The target is a helix-turn-helix protein from Alphaproteobacteria.

Target sequence: MTPEQCRAGRALVDWSRERLADASKVSHRTIVDFERGARAPRAGTLEALRHALEDLGVVFLASGEVKDGGPGVRLKKEG

Starting nanobody (VHH), numbered sequentially along the chain: QVQLQESGGGLVQAGGSLRLSCAASGNISSLRSPGWYRQAPGKEREFVAAITRFGNTAYADSVKGRFTISRDNAKNTVYLQMNSLKPEDTAVYYCASHNPSYWGQGTQVTVSS

The predicted pose of the binder on its target:
């Protein structure tokens, strides 16, 4: 899960960083720093953020991956 | 500006049920992703449940299978159906919009053994 995917996932479900912090039990500052690209979080922290959004129905896609889902957007592959 | 009013709390025996309501008023496109939180005496506030505008739901592990969040968009109201209540569910329950800066006064739920 990239910083951009985290922002997009929150937007799909209308969650603030504060709401994601409350639900994931990850600190608000950690989410801010991650989404700004200032710091890569530990794998366990990243999993907690991803899990909280996945529980709410967000589907994360790897590059080129196809999964069933509702309306969404993705960036095209250009190098 | 959104105002949130919780109701439906009370005293109930373990194993019982309660239904909480949260009515929203004011400039109301803001019930996009409402949720419920709770705070027991001496503990930090904890997330309980949330529902998206599309009807997707999330629950804390401690309440999964016992609590159900729902919404009535015509009434601008969110509900929390609480079944199989336990003494550890005793807390003040708060409704929040997607932005947790706005809280109501809360409604007390007390579960006796």
């Amino acid at each position: 899960m990239t910083p951009e995917q985290c922002r997009a996932g929150r937007a799909l479900v209308d969650w603030s960083r504060e709401r994601l912090a409350d639900a994931s039990k990850v600190s608000h500052r950690t989410i801010v720093d991650f989404e700004r690209g200032a710091r890569a979080p530990r794998a366990g922290t990243l999993e907690a953020l991803r899990h909280a959004l996945e529980d709410l129905g967000v589907v994360f896609l790897a590059s080129g991956e196809v999964k069933d889902g509702g309306p969404g957007v993705r960036l095209k592959k250009e190098g | 500006q959104v105002q949130l009013q919780e109701s439906g709390g009370g005293l109930v025996q373990a194993g019982g049920s309660l239904r909480l309501s949260c009515a929203a008023s004011g400039n109301i496109s803001s019930l996009r992703s409402p949720g419920w939180y709770r705070q027991a005496p001496g503990k930090e506030r904890e997330f309980v449940a949330a529902i998206t505008r599309f009807g997707n739901t999330a629950y804390a592990d401690s309440v999964k299978g016992r609590f159900t969040i729902s919404r009535d968009n015509a009434k601008n109201t969110v509900y929390l159906q609480m079944n199989s209540l336990k003494p550890e569910d005793t807390a003040v329950y708060y409704c929040a919009s997607h932005n947790p800066s706005y809280w109501g006064q809360g409604t007390q739920v007390t579960v006796s053994s």

All structures here are computed, and every verdict on binding is a prediction from the modeled interface, not a measurement.

## Mutant 1: S33N

The binder's S33, in CDR1, hydrogen-bonds to the target's V13 backbone and W15, rests against D14, and makes a backbone hydrogen bond to R19. With asparagine here, the nanobody is predicted to bind far more weakly. It can no longer be placed reliably on the target, perhaps because the longer amide does not fit a site that suits a short hydroxyl.

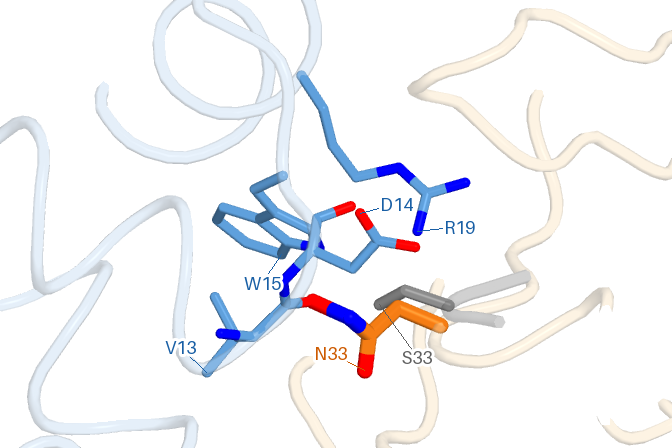
S33N, with the old side chain in gray, the new one in orange, and target residues V13, D14, W15 and R19 in blue. Dashes in these pictures mark polar contacts in a single prediction; the text counts only contacts that most of the models share.

## Mutant 2: P100Y

Tyrosine replaces the CDR3 proline that lies against the target's E18. The mutant underperforms its parent in silico. Its placement is too uncertain to read contacts from, though a large ring may be hard to accommodate here.

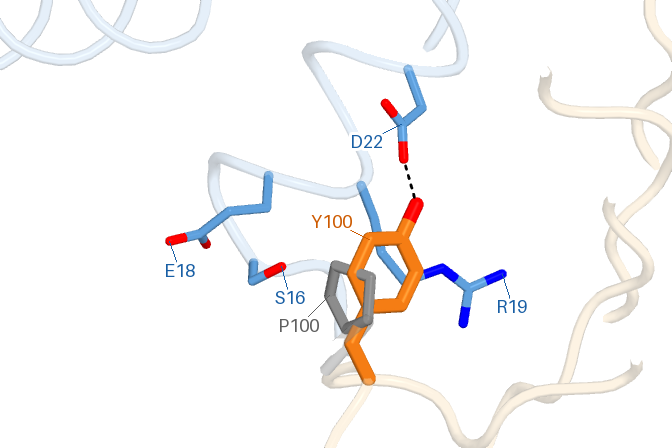
P100Y beside target residues S16, E18, R19 and D22.

## Mutant 3: R53E

R53 in CDR2 forms a salt bridge with the target's D14, and glutamate reverses its charge. The mutation is predicted to be strongly deleterious. No dependable binding mode emerges, and repulsion between the two carboxylates is the likely cause.

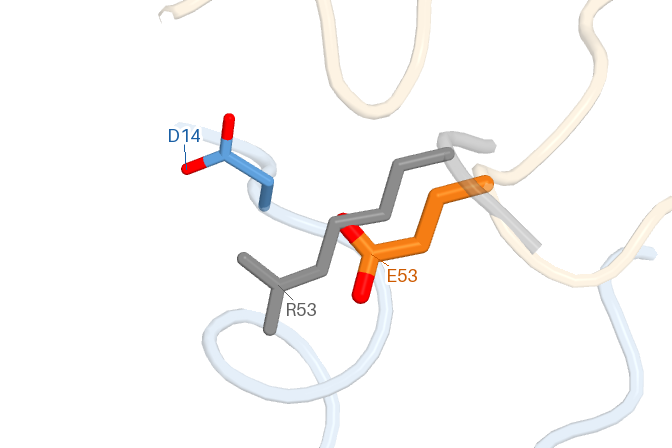
R53E and the target's D14.

## Mutant 4: S33R/G35D/N56I

Alongside the hydrogen-bonding S33, this mutant changes G35 in CDR1 and N56 in CDR2, which only graze the target's R19 and L56, respectively. Predicted binding is much weaker, and the complex has no well-defined arrangement. Arginine may crowd the serine's site, but the blame cannot be divided among the three mutations.

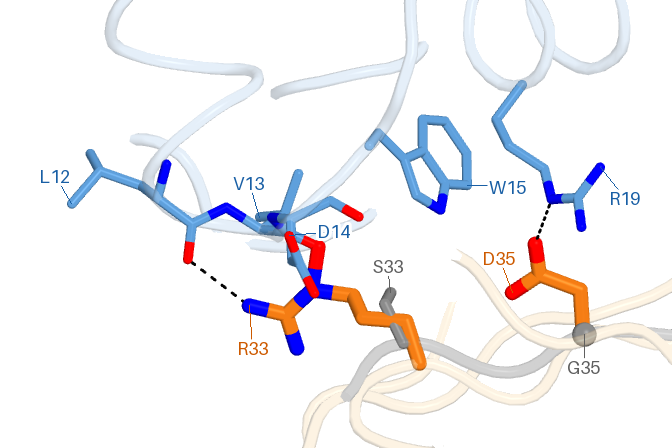
S33R and G35D with target residues L12, V13, D14, W15 and R19.

## Mutant 5: S97W

S97 in CDR3 makes a backbone hydrogen bond to the target's R19. Tryptophan here is predicted to be damaging. The model offers no trustworthy contacts, but an indole could plausibly keep the main chain from approaching R19.

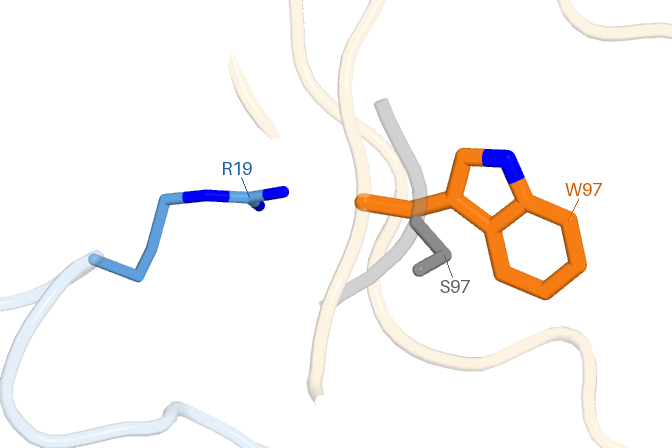
S97W next to the target's R19.

## Mutant 6: P34F/F54Q/N56T

All three binder residues are marginal contacts: P34 in CDR1 brushes the target's R19, while F54 and N56 in CDR2 brush L12 and L56. The combination underperforms by a wide margin in silico and finds no convincing position on the target. Such faint original contacts do not explain so large a loss.

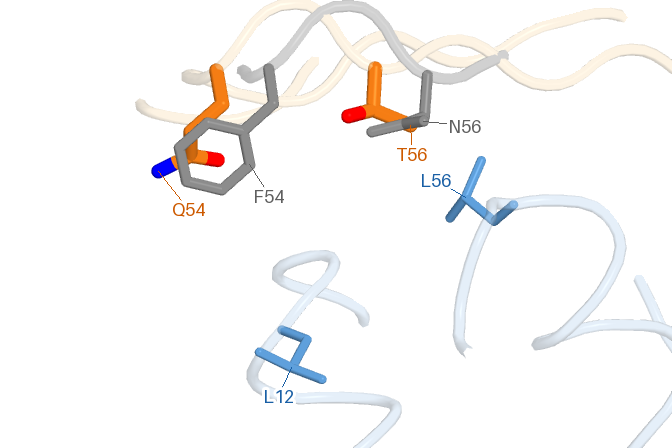
N56T and F54Q with target residues L12 and L56.

## Mutant 7: S33T

The parent is still the starting design, with S33 engaging the target's V13, D14, W15 and R19. Threonine keeps the hydroxyl and adds a methyl group. This mutant is predicted to bind more tightly and becomes the new parent.

T33 retains the hydrogen bond to the V13 backbone and now leans against W15. Elsewhere, the binder's A58 gains contact with the target's D55, while framework residues Y37 and F47 lose, respectively, a hydrogen bond to the target's D22 and contact with R19. The methyl probably improves the nonpolar fit without displacing the hydroxyl.

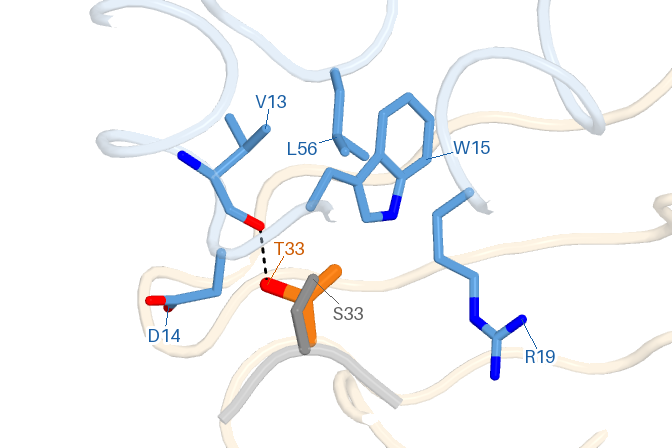
S33T among target residues V13, D14, W15, R19 and L56.

## Mutant 8: R32K

R32 in CDR1 lies along the target's D14 and forms a salt bridge with it. Lysine is predicted to be neutral, so the parent keeps arginine. K32 still sits against D14 but lacks the salt bridge, which suggests that this particular ion pair is dispensable.

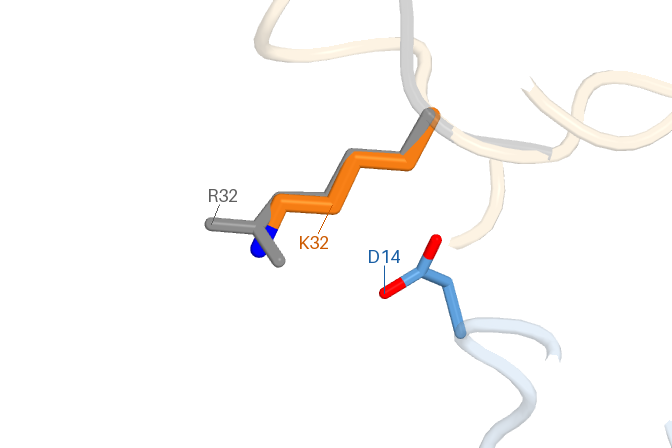
R32K beside the target's D14.

## Mutant 9: R53Y

An uncharged aromatic replaces the CDR2 arginine that pairs with the target's D14. Weaker binding is predicted. Y53 makes no lasting contact with the target, and the loss of positive charge near D14 probably accounts for the drop.

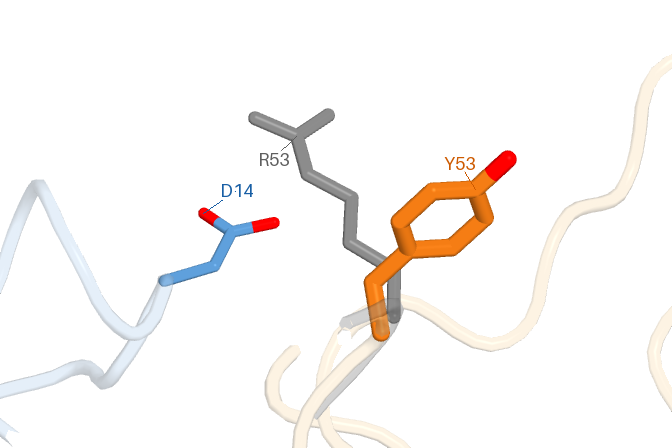
R53Y and the target's D14.

## Mutant 10: T57Q

T57 in CDR2 only skims the target's D55 and L56. Glutamine is predicted to be tolerated, but is not carried forward. It skims the same two residues, as one might expect of a peripheral position.

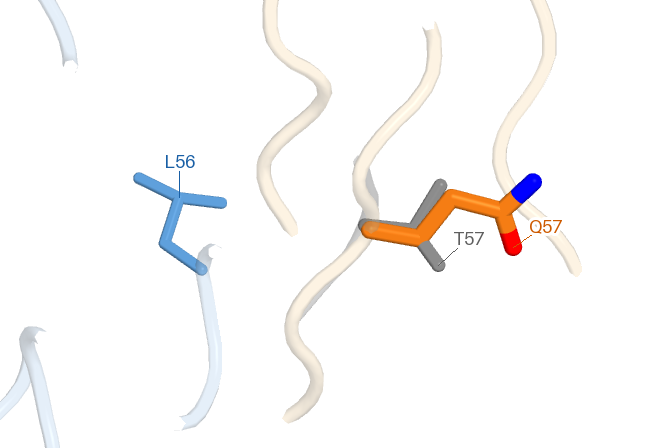
T57Q near the target's L56.

## Mutant 11: F54K/A58Y/P100F

In CDR2, F54 grazes the target's L12 and A58 sits against D55 and L56; in CDR3, P100 meets the target's S16 and E18. Together the mutations are predicted to be severely damaging. The modeled complex is unreliable, and although either new ring might overfill a close contact, neither is tested alone.

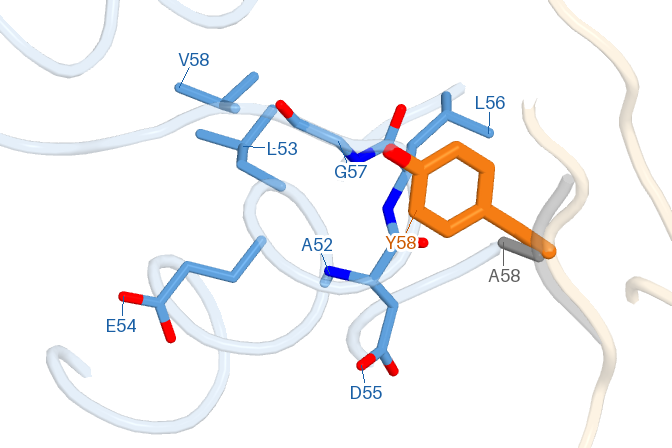
A58Y, with the mutant laid onto the parent's pose, beside target residues A52 through V58.

## Mutant 12: R53K

Lysine preserves the charge of R53, the salt-bridge partner of the target's D14. The mutant is on a par with the parent in silico, and R53 stays. K53 hardly reaches D14, while the binder's F47 picks up contact with the target's W15. Taken with glutamate and tyrosine, this suggests that positive charge matters more here than an exact salt-bridge geometry.

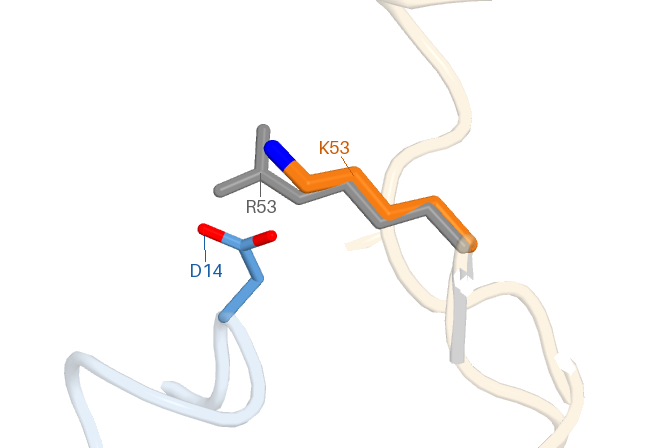
R53K with the target's D14.

## Mutant 13: T33A

T33 hydrogen-bonds to the target's V13 backbone and contacts W15, and alanine removes both its hydroxyl and its branching methyl. The mutation is predicted to be deleterious. A33 makes only glancing contact with V13, D14 and W15, so being small is apparently not enough at this site.

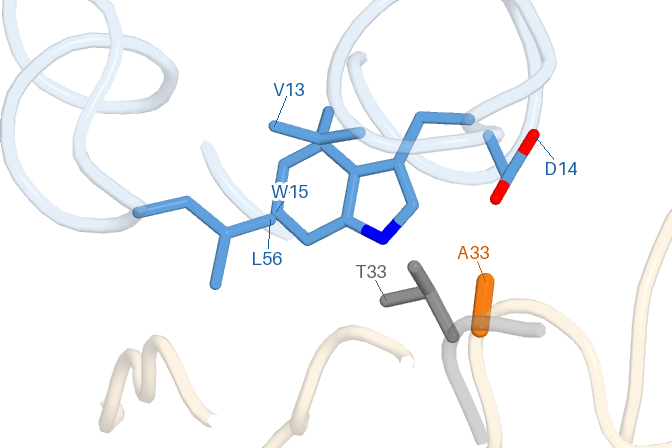
T33A among target residues V13, D14, W15 and L56.

## Mutant 14: T52S

Serine takes a methyl away from T52 in CDR2, which rests on the target's V13 and L56. Predicted binding is essentially unchanged, and T52 is retained. S52 keeps just a trace of contact with L56, but the binder's N56 settles against the target's L56 and G57, which may compensate.

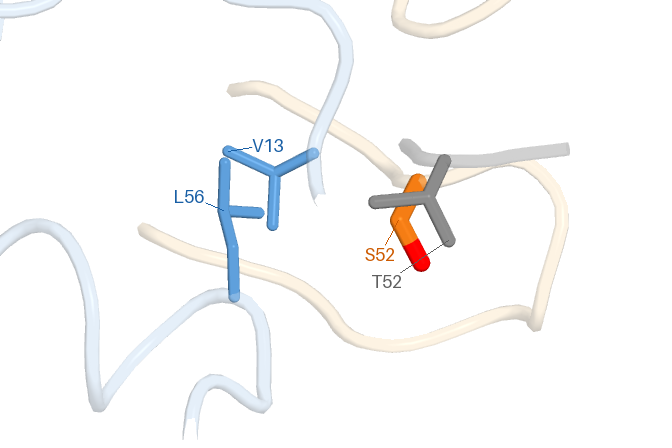
T52S with target residues V13 and L56.

## Mutant 15: S29A/H98G/P100G

S29 in CDR1 has no persistent contact with the target. In CDR3, H98 lies against the target's D14, and P100 against S16 and E18. The triple mutant outperforms the parent in silico, and all three mutations are carried forward with S33T.

A29 remains out of contact and G100 just brushes the target's R19. However, G98 now forms a main-chain to main-chain hydrogen bond with S16. The binder's unchanged N99 does the same with D14, adding a further hydrogen bond and close contact there. The glycines may let CDR3 lay its backbone along the target loop, though no single mutation can be credited.

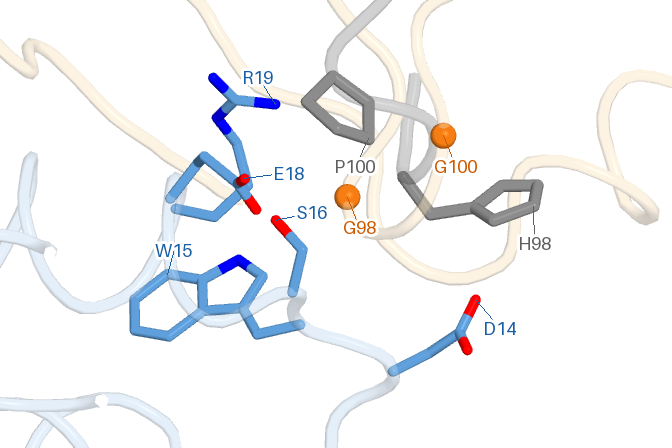
H98G and P100G with target residues D14, W15, S16, E18 and R19.

## Mutant 16: R32L/G98P/G100T

In the new parent, R32 forms a salt bridge with the target's D14, G98 pairs with the S16 backbone, and G100 lightly touches R19. This mutant is predicted to bind much more weakly.

L32 contacts D14 without a charge, P98 presses against D14 and W15, and T100 makes a backbone hydrogen bond to R19. The binder's N56 engages the target's L56, but T52 loses the target's V13, and both main-chain pairings, at binder positions 98 and 99, disappear. Proline has no amide hydrogen and restricts the backbone, making it a reasonable suspect, although the other mutations may contribute.

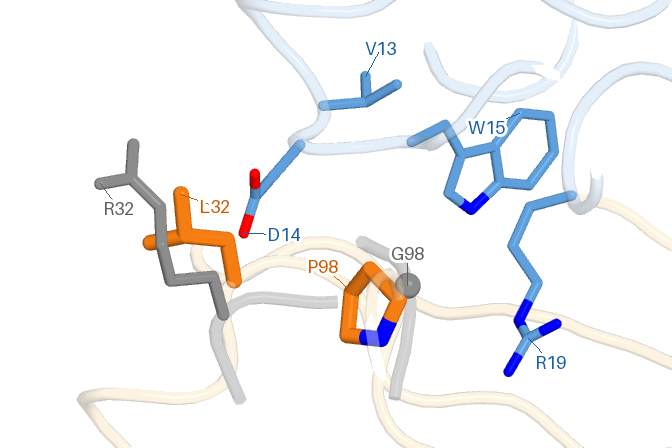
G98P and R32L with target residues V13, D14, W15 and R19.

## Mutant 17: I28L/L31K/P34V

None of these CDR1 residues touches the target consistently in the parent. The set is predicted to be advantageous, and the mutant takes over as parent.

L28 and V34 stay off the target, and K31 only grazes its D14. Around them, T33 gains a backbone hydrogen bond and close contact with D14, and the binder's A50 reaches the target's L56. Meanwhile R32 no longer lies along D14, and N99 loses its hydrogen bonds to it. Removing the proline may let CDR1 settle differently, and lysine adds positive charge near an aspartate, but these effects cannot be separated.

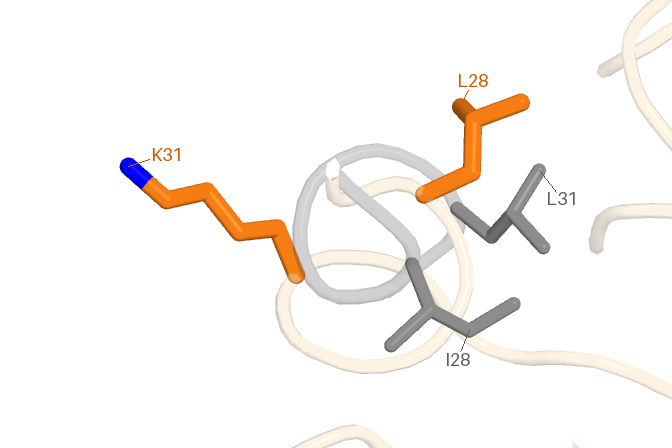
L31K and I28L, with the old binder laid onto the new pose and no target residue close enough to be drawn.

## Mutant 18: T33M

T33 now hydrogen-bonds to the target's V13 backbone, and both touches D14 and makes a backbone hydrogen bond to it. Methionine is predicted to be highly deleterious.

M33 spreads over the target's V13, D14, W15 and L56 and keeps the backbone bond to D14, but the bond to V13 is gone. The binder also loses the contacts of F47 with W15 and of A50 with L56, along with the salt bridge from K64 to the target's D55. The longer side chain seems to gain local contact at the expense of the wider fit.

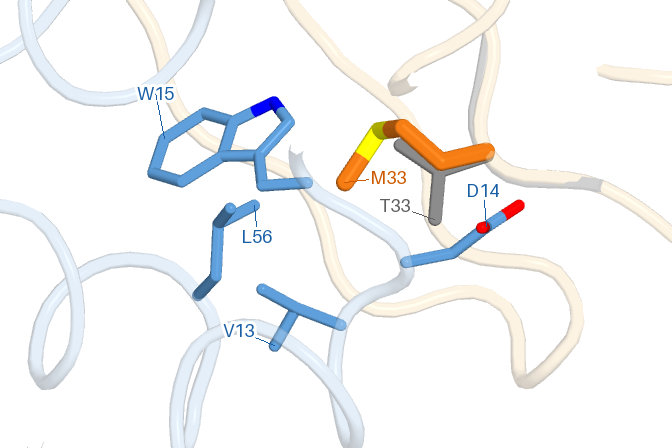
T33M among target residues V13, D14, W15 and L56.

## The resulting design

The best design is mutant 17, which carries I28L/S29A/L31K/S33T/P34V/H98G/P100G. It is predicted to bind far more tightly than the starting nanobody, with moderate confidence in the modeled interface.

Final sequence: QVQLQESGGGLVQAGGSLRLSCAASGNLASKRTVGWYRQAPGKEREFVAAITRFGNTAYADSVKGRFTISRDNAKNTVYLQMNSLKPEDTAVYYCASGNGSYWGQGTQVTVSS

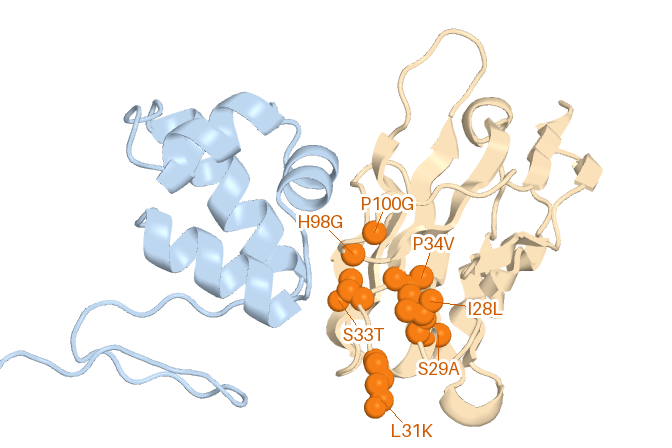
The whole final complex, with the target in pale blue, the binder in pale orange, and side chains that differ from the start as orange spheres.

## What this target wants from a binder

The predictions favor a binder that follows the target's V13 to S16 stretch closely. Binder position 33 is the clearest case: threonine does best, apparently by offering a hydroxyl to the V13 backbone on a compact side chain. Serine comes next, while alanine and especially asparagine or methionine are disfavored.

Near the target's D14, the predictions favor positive charge. Arginine or lysine serves at binder positions 32 and 53, although only R32 retains a salt bridge in the final model. In CDR3 they favor small residues, with S97, G98 and G100 making backbone hydrogen bonds to the target's S16 and R19.

The rest of the modeled interface comes from compact CDR2 side chains, A50, T52 and A58, gathered around the target's L56, and from the framework. There, the aromatics Y37, F47 and W103 cover the target's W15, R19, D22 and A23, and K64 pairs with its D55. These framework positions are never mutated, so their importance is inferred from contacts alone.

The predictions argue against losing or reversing the charge at binder position 53, and against bulk at 33, 97 or 100. Tyrosine at 58 and proline at 98 are also suspect, though that evidence comes only from combined mutations.